The target is the biotin carboxyl carrier protein of acetyl-CoA carboxylase, from the Bacteroidota/Chlorobiota group; the sequence used here may be one domain of it. This protein carries the biotin that ferries carboxyl groups in the first committed step of fatty acid synthesis.

Target sequence: MDTKDIQNLIDFIAQSGLDEVSIETNELKLNVKRYGQTPVSSAQPLAQPVLQQPAPAAPQAVSTPAPTPAPKAEANNYLTIKSPMIGTFYRSAGPDSPSFVEIGDEVKPGKTVCIIEAMKLFNEIESEVAGRIVKVLVENATPVEYDQPLFLVEPI

The binder is a 63-residue minibinder, and everything below begins from this design.

Starting design: GEDEREALREYEEDVRIADRIPDEEARQRARGQLTANYIQFIFVALGYPRPKVTYKIPPPPPQ

Structure prediction before any mutation:
Amino acid sequence: MDTKDIQNLIDFIAQSGLDEVSIETNELKLNVKRYGQTPVSSAQPLAQPVLQQPAPAAPQAVSTPAPTPAPKAEANNYLTIKSPMIGTFYRSAGPDSPSFVEIGDEVKPGKTVCIIEAMKLFNEIESEVAGRIVKVLVENATPVEYDQPLFLVEPI
Amino acid sequence: GEDEREALREYEEDVRIADRIPDEEARQRARGQLTANYIQFIFVALGYPRPKVTYKIPPPPPQ
């Protein structure tokens, strides 16, 4: 990896808005931190009372209609496995491979349930919950968004 | 190469999708995941093993 490649990478990370990015391979460990506001306190910028709590916190005048476009219809205590990223959903590792899980299969935290493909890379998605797959909410080869429900799971 | 231009275009499009997320913490997590995936793609495109990439989003503003 030459110097120009490293500079481009660092510039990209700096524009990303992340506080810290750690990149690790067998031969390279790179950690890039934004130097946040040093505690030099040179600027406790918001020292000016951003705690504007004069209290009477006017009620959010907008009685916000709680926008819950969430599809919660079937969730009678079912858990969901949601996509952690934007990409394309696949139920198996490849067209000739069996699906990672099927309806009726038991899953535990850490069990791979699907792949989300993005930028030509496959990302294996693991369940965060334990239970039995009740329904698969997304068809194979379908684009998904962040936090889009993928599976319904009945806790056991 | 062409794969690199394609991946950058996909990254930029996906960032625009993530930016429509109204919740700031969710938006930053979605963007963070896209960033991590793109970094992995760059390493693989340069002929390196897929790296492990972790990140921290900025802390949410106090409420």

The site brings together several parts of the target. One is a helix with a greasy face, L9, F12 and I13, and with D5 near its start. Next to it runs a strand, D19 to E24, with acids at D19, E20 and E24. A third part is formed by M85 and I86, the stretch from E117 to N123, and Y146. The binder meets these with two helices and a strand: helix 1 lies near M119 and K120, helix 2 reaches across the middle, and the binder's strand pairs with the target's.

All structures and outcomes here are computed, not measured: each design's complex is predicted, then judged at its binding interface. Each step changes the best design so far, called the parent, and a change is carried forward only if the prediction improves.

Step 1 makes two changes, A7V and Q33E. In the starting design, A7 on helix 1 only grazes the target's M119, while Q33 on helix 2 rests against M85. Predicted binding is improved, and the pair becomes the new parent. V7 now sits firmly against M119 and K120, whereas E33 makes only light contact with P84 and M85. The larger greasy side chain at 7 probably helps, though the two changes are not separated.

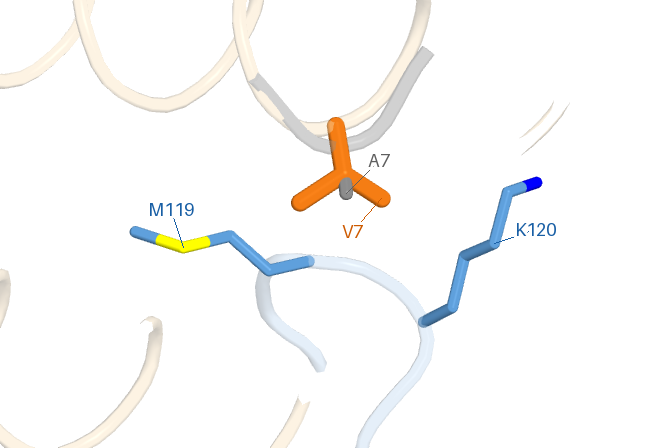
A7V beside the target's M119 and K120, with the old side chain in gray, the new one in orange and the target's residues in blue. These views use one predicted model apiece and draw its polar contacts as dashes; a bond that most other predictions lack is treated as absent in the text.

Step 2 is a single change, A26S. A26 is on helix 2, in light contact with the target's Y146. Predicted binding is unchanged, so the parent stays. S26 rests more fully on Y146, but elsewhere the binder's L46 loses its contact with M1. The gain and the loss may simply offset each other.

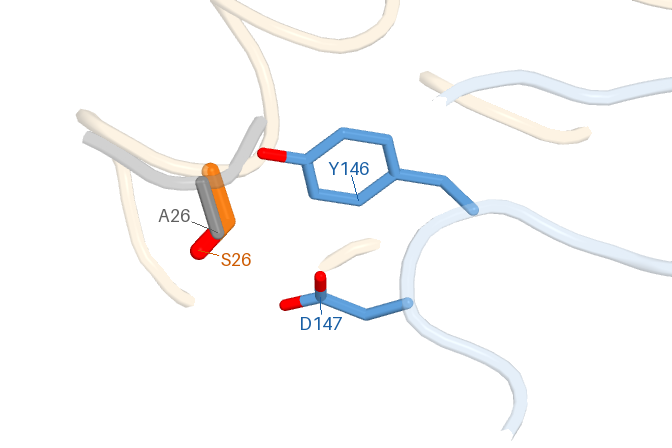
A26S near the target's Y146 and D147.

Step 3 combines E10A and K56N. E10, on helix 1, packs against M119 and hydrogen-bonds to its backbone. K56, on the binder's strand, forms a salt bridge with the target's E20, while its backbone pairs with D19 and E20. The double change is expected to be a weaker binder, and it is dropped. A10 has no steady contact with the target. N56 keeps the backbone pairing and hydrogen-bonds to E20, but it has no charge to offer an acid, which is one likely cost.

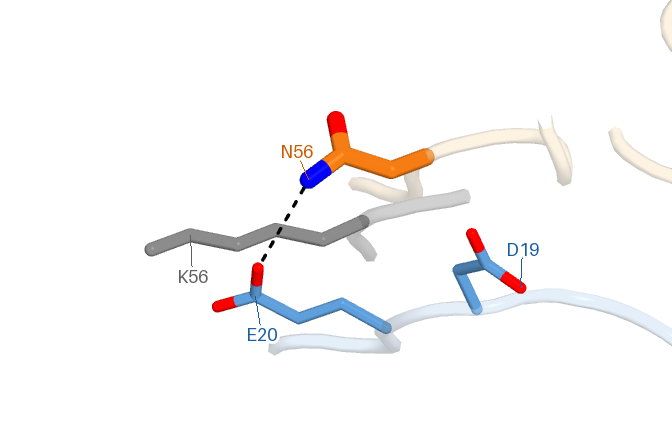
K56N facing the target's D19 and E20.

Step 4 brings Y38F and I57E. Y38 is in the middle of helix 2, against the target's F12 and M119; I57 sits in a loop and skims L18 and D19. Predicted binding is reduced, and the parent stands. F38 keeps both of its partners and E57 touches the same two residues as before, while L46 loses M1. The contacts explain little, though a new acid close to D19 may be unwelcome.

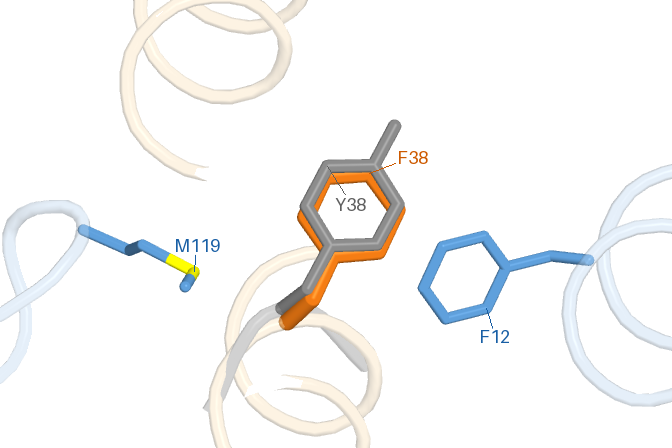
Y38F against the target's F12 and M119.

In step 5 the changes are N37D and Q40R, both on helix 2. The N37 side chain hydrogen-bonds to the backbone of A118 and to N123, and it also packs on M85. Q40 lightly touches L121 and N123. This version is expected to be a weaker binder than the parent, which is kept. D37 packs on M119 but gives up both hydrogen bonds, a plausible reason for the drop. R40 gains nothing firm, and R50 loses its contact with L121.

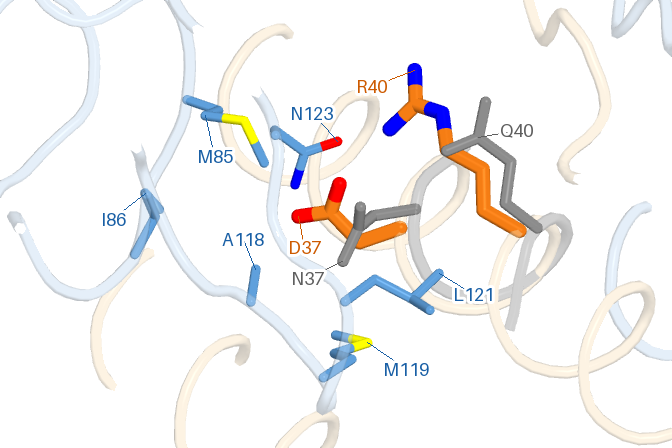
N37D and Q40R among the target's M85, I86, A118, M119, L121 and N123.

Step 6 has three changes: D3S, E33D and P51A. D3, near the start of helix 1, lies against K120; E33 skims P84 and M85; P51, in a loop, packs on I23. Predicted binding is greatly reduced, and the parent remains. The model no longer settles on a trustworthy placement for the binder, so there are no new contacts to interpret, and the damage can't be assigned to any one of the three.

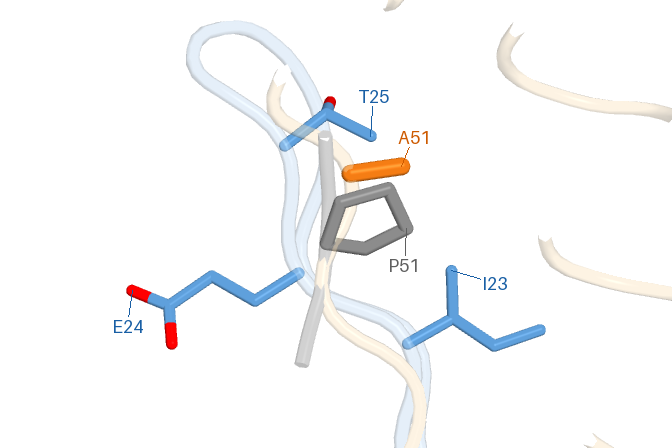
P51A near the target's I23, E24 and T25.

Step 7 pairs E10V with E33Y. As before, E10 holds the backbone of M119 with a hydrogen bond, and E33 makes light contact with P84 and M85. This design is expected to be a much weaker binder and is set aside. Again the predicted placement is too uncertain to read contacts from. Valine's side chain can't form the hydrogen bond that E10 makes, which may contribute, but the tyrosine arrived at the same time.

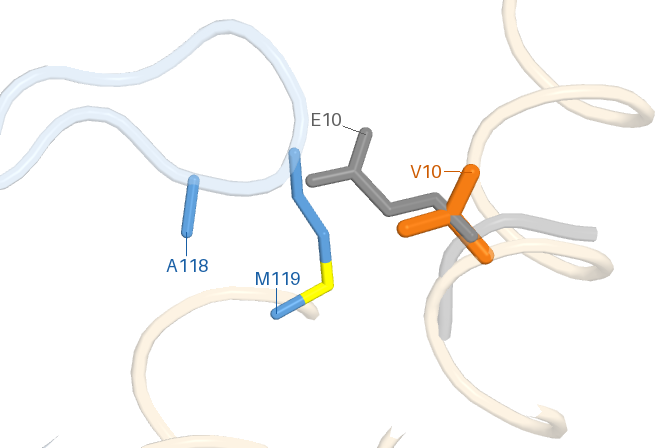
E10V beside the target's A118 and M119.

Step 8 changes three positions: D3S, A30D and Y48A. D3 packs on K120, A30 on helix 2 packs on Y146, and Y48, in a loop, packs on M1 and hydrogen-bonds to its backbone. Predicted binding is reduced, so the parent is unchanged. S3 only grazes K120, D30 still rests on Y146, and A48 has no steady contact at all. Alanine is probably too small to replace the tyrosine at M1, though the three effects can't be told apart.

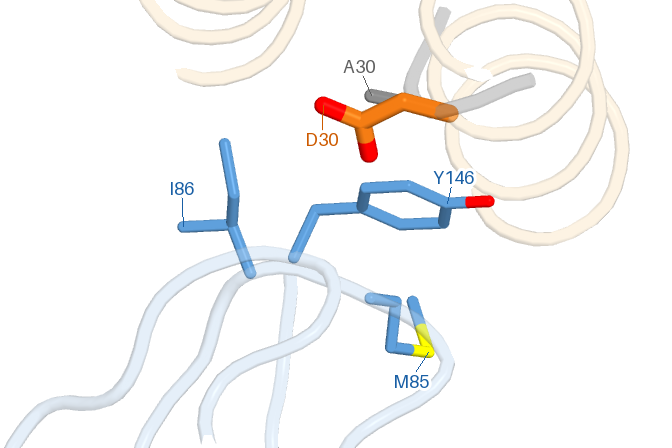
A30D by the target's M85, I86 and Y146.

Step 9 makes the changes D14L and L46K. D14, on helix 1, packs on the greasy I86. L46, near the end of helix 2, packs on M1 and D5. The result is expected to be a stronger binder, and both changes are carried forward. K46 now forms a salt bridge with D5, a natural match of opposite charges. L14 lies lightly against I86, A118 and M119, and E33 and N37 gain contacts with M85 and M119. The share owed to each change is unknown.

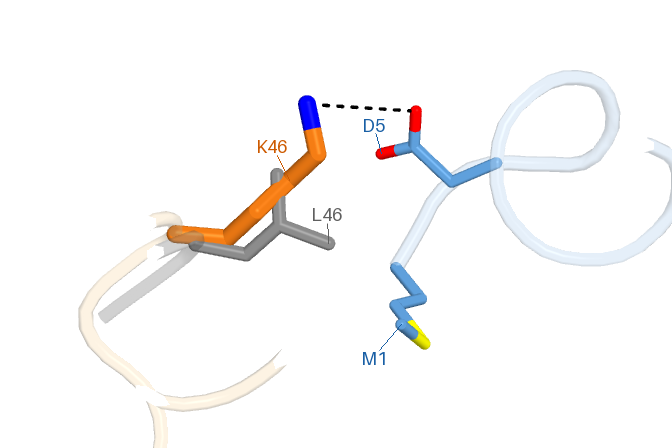
L46K next to the target's M1 and D5.

Step 10 is T35I alone. T35 is on helix 2, packed against the target's F12 and L18. With this one change predicted binding is improved, and I35 joins the parent. The isoleucine keeps both partners and adds S16, while R31 gains a hydrogen bond to the backbone of S16. Because nothing else was altered, the gain belongs to this change; a larger, greasier side chain likely suits the neighborhood of F12 and L18.

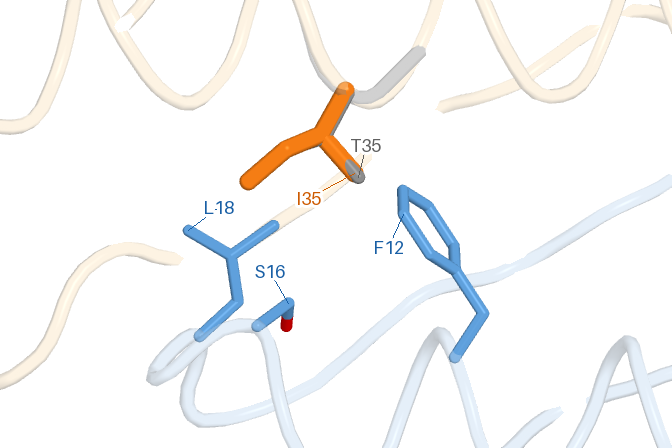
T35I against the target's F12, S16 and L18.

Step 11 combines R9A, V15M and K56R. Neither R9 nor V15, both on helix 1, has steady contact with the target. K56 forms its salt bridge with E20. Predicted binding is improved once more, and all three changes are kept. A9 and M15 still don't touch the target steadily, so any effect they have must be indirect. R56 keeps the backbone pairing and now forms salt bridges with both D19 and E20, which probably helps.

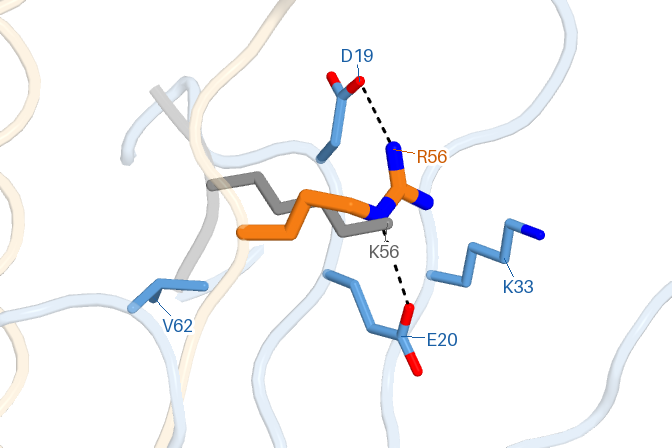
K56R facing the target's D19, E20, K33 and V62.

Step 12 tries Q40M with P58R. Q40 skims L121 and N123, and P58, in the loop after the strand, skims G17, L18, D19 and R34. The design is expected to be a weaker binder, and the parent holds. R58 ends up close to the target's R34, and two positive charges side by side are a likely penalty. M40 touches only L121, and lightly, while R50 loses L121 and R56 no longer packs on D19.

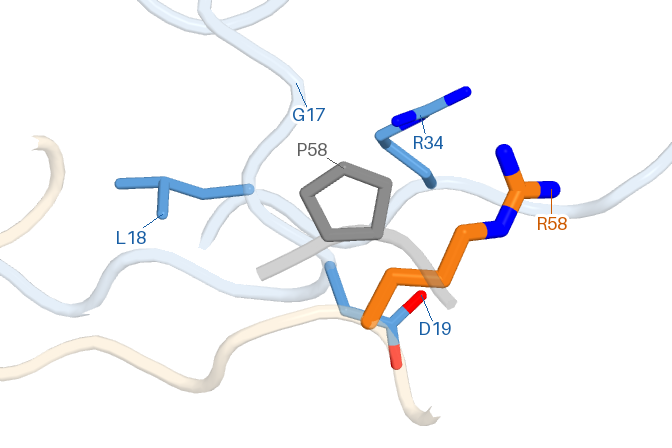
P58R near the target's G17, L18, D19 and R34.

Step 13 puts E33M and R56Y together. E33 now packs on M85, and R56 forms salt bridges with D19 and E20. Predicted binding is greatly reduced, and neither change is kept. M33 still packs on M85. Y56 keeps the backbone pairing and leans on E20 and the target's own L46, but it can't form salt bridges with the two acids, the likeliest visible loss. V53 also comes away from I23.

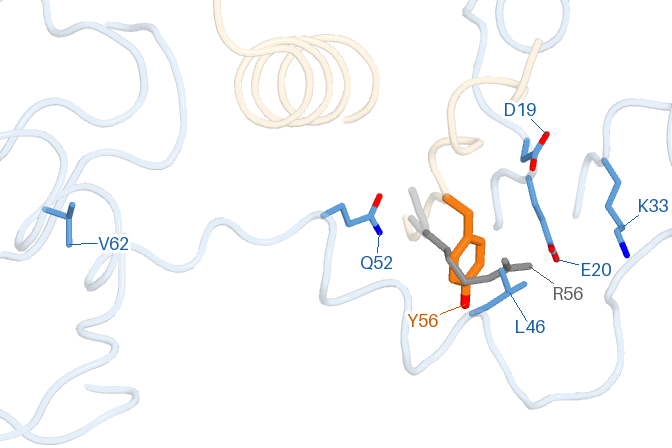
R56Y among the target's D19, E20, K33, L46, Q52 and V62.

Step 14 is K52H, on the binder's strand. K52 meets the target through its backbone, which hydrogen-bonds to the backbone of E24. Predicted binding is unchanged, and the parent stays. H52 makes the same backbone bond, which fits the idea that the side chain matters little here.

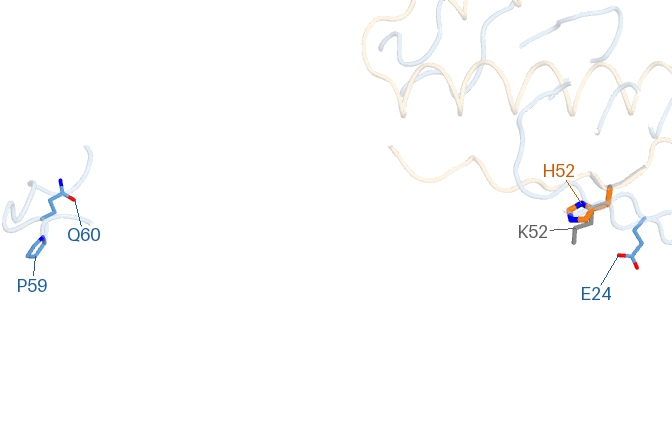
K52H near the target's E24, P59 and Q60.

Step 15 is another single change, E6Q. E6, on helix 1, forms a salt bridge with the target's K120. The new design scores level with its parent, so predicted binding is unchanged and E6 remains. Q6 replaces the salt bridge with a hydrogen bond to the same lysine, and in this model that seems to be enough.

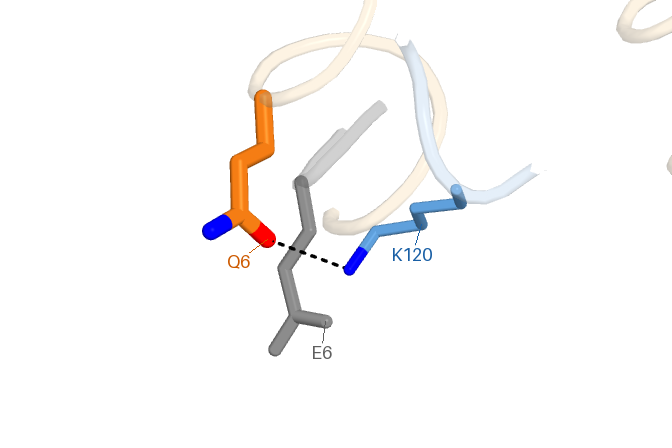
E6Q beside the target's K120.

Step 16 joins A18L to F43M. A18, late in helix 1, just reaches I86. F43, on helix 2, fills a greasy area formed by M1, L9, I23, T25 and L28. Predicted binding is reduced, and the parent is retained. The binder's L18 packs well on I86, but M43 loses T25 and L28, and A26 and R29 both come away from Y146. Methionine may fill the space less well than the aromatic ring, though the leucine could equally have disturbed the fit.

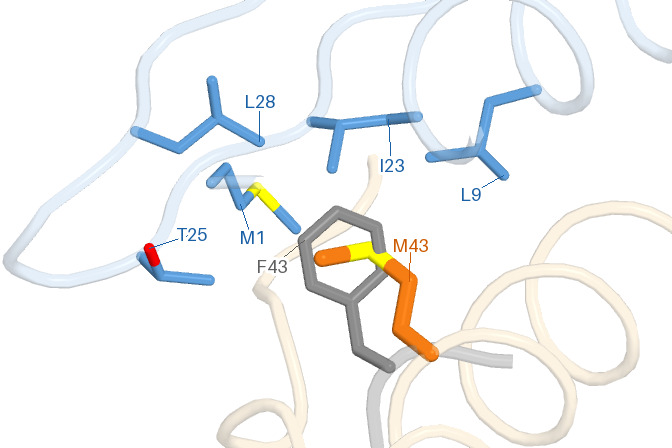
F43M among the target's M1, L9, I23, T25 and L28.

Step 17 changes I35N and P59K. I35 packs on F12, S16 and L18, and P59, in the tail, skims D19. This version is expected to be a much weaker binder, and the parent is untouched. N35 keeps F12 but loses S16 and L18, R31 loses its hydrogen bond to S16, and I39 loses I13. K59 still only skims D19. A polar side chain is probably a poor match for this greasy spot.

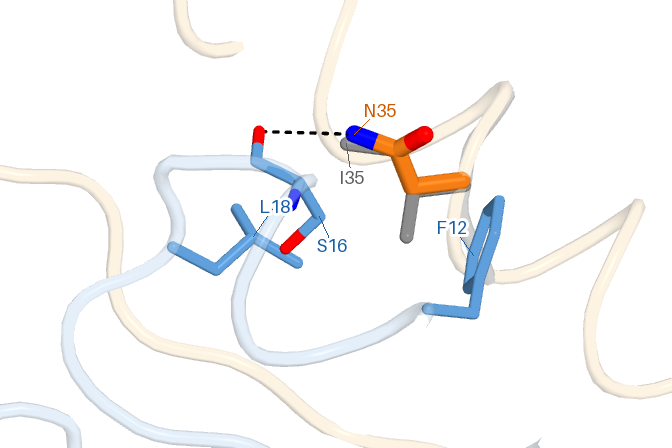
I35N near the target's F12, S16 and L18.

Step 18 tests I39V and R50F. I39 is buried on helix 2 against L9, F12, I13 and I23. R50, in a loop, packs on L121 and hydrogen-bonds to the backbone of F122 and to N123. Predicted binding is reduced, and the parent stays. V39, slightly smaller, loses I13. F50 only grazes T25 and L121, and without a polar side chain it can't replace the arginine's hydrogen bonds, a probable cause. Y48 also shifts its hydrogen bonding from M1 to D2 and D5.

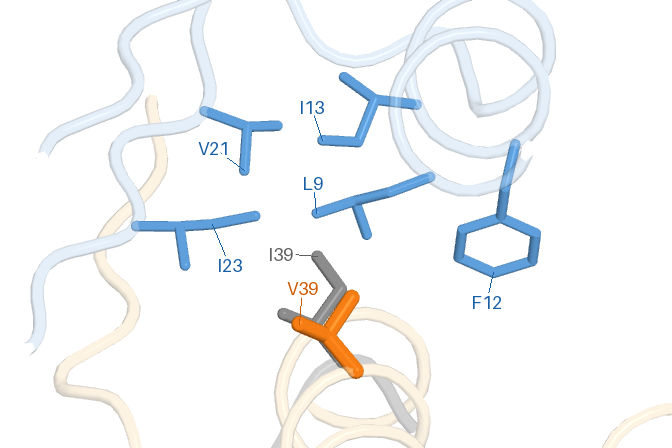
I39V against the target's L9, F12, I13, V21 and I23.

Step 19 carries L14I, E33Y and Y48V. L14 lightly touches I86 and A118, E33 packs on M85, and Y48 packs on M1 and hydrogen-bonds to its backbone. The triple change is expected to be a much weaker binder, and the parent stands. I14 packs on I86 and Y33 spreads over P84, M85 and N123, yet V48 loses M1 for T25, and N37 loses its hydrogen bond to A118. Those lost hydrogen bonds may outweigh the added contact.

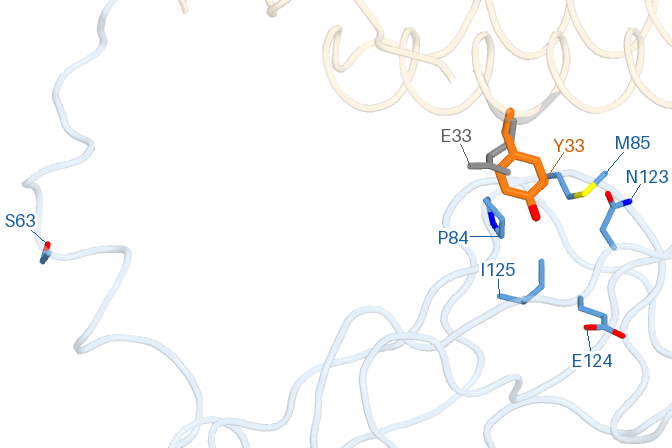
E33Y near the target's S63, P84, M85, N123, E124 and I125.

The best design is therefore the one reached at step 11. It carries A7V, R9A, D14L, V15M, Q33E, T35I, L46K and K56R, and is predicted to be a far stronger binder than the starting design.

Final design: GEDEREVLAEYEELMRIADRIPDEEARQRARGELIANYIQFIFVAKGYPRPKVTYRIPPPPPQ

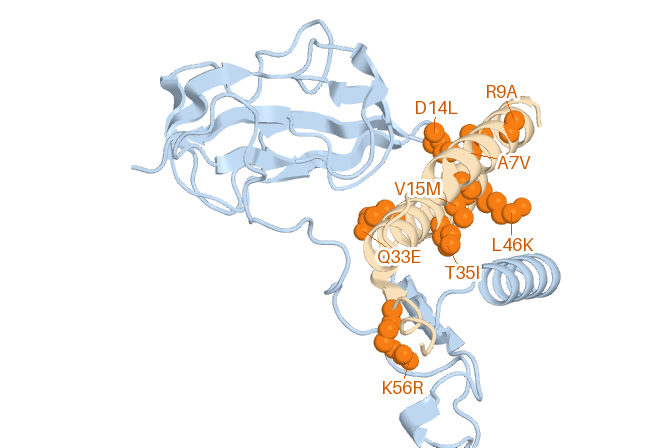
The whole final complex, with the target in pale blue, the binder in pale orange and the side chains that differ from the start as orange spheres.

What does this target want from a binder? The predictions favor a greasy core on helix 2, set against L9, F12, I13, L18 and I23. Position 35 is the clearest case: isoleucine alone improved on threonine, and asparagine there came with a large drop, though alongside another change. I39 and F43 fill the same region, and their smaller or differently shaped replacements appeared only in weaker designs.

Around this core, charge should answer charge. The acids D19 and E20 favor a long, positive side chain at 56, with arginine in the best design and both asparagine and tyrosine in weaker ones. Lysine at 46 suits D5. At position 6, near K120, glutamate and glutamine do equally well.

Polar side chains that hold the target's backbone also look worth keeping: E10 at M119, N37 at A118, Y48 at M1 and R50 at F122. Every replacement tried at these positions came with a weaker prediction, but always in company, so the evidence is suggestive. The same caution applies to E33, beside P84 and M85, where aspartate, tyrosine and methionine all appeared in much weaker designs.

Some positions are forgiving: 26 accepts serine and 52 accepts histidine with no predicted change. The things to avoid are polar side chains in the greasy core, a positive charge at 58 near R34, and probably an extra acid at 57 near D19. More contact is not a reliable guide by itself, since several weaker designs gained some while losing a hydrogen bond or a salt bridge.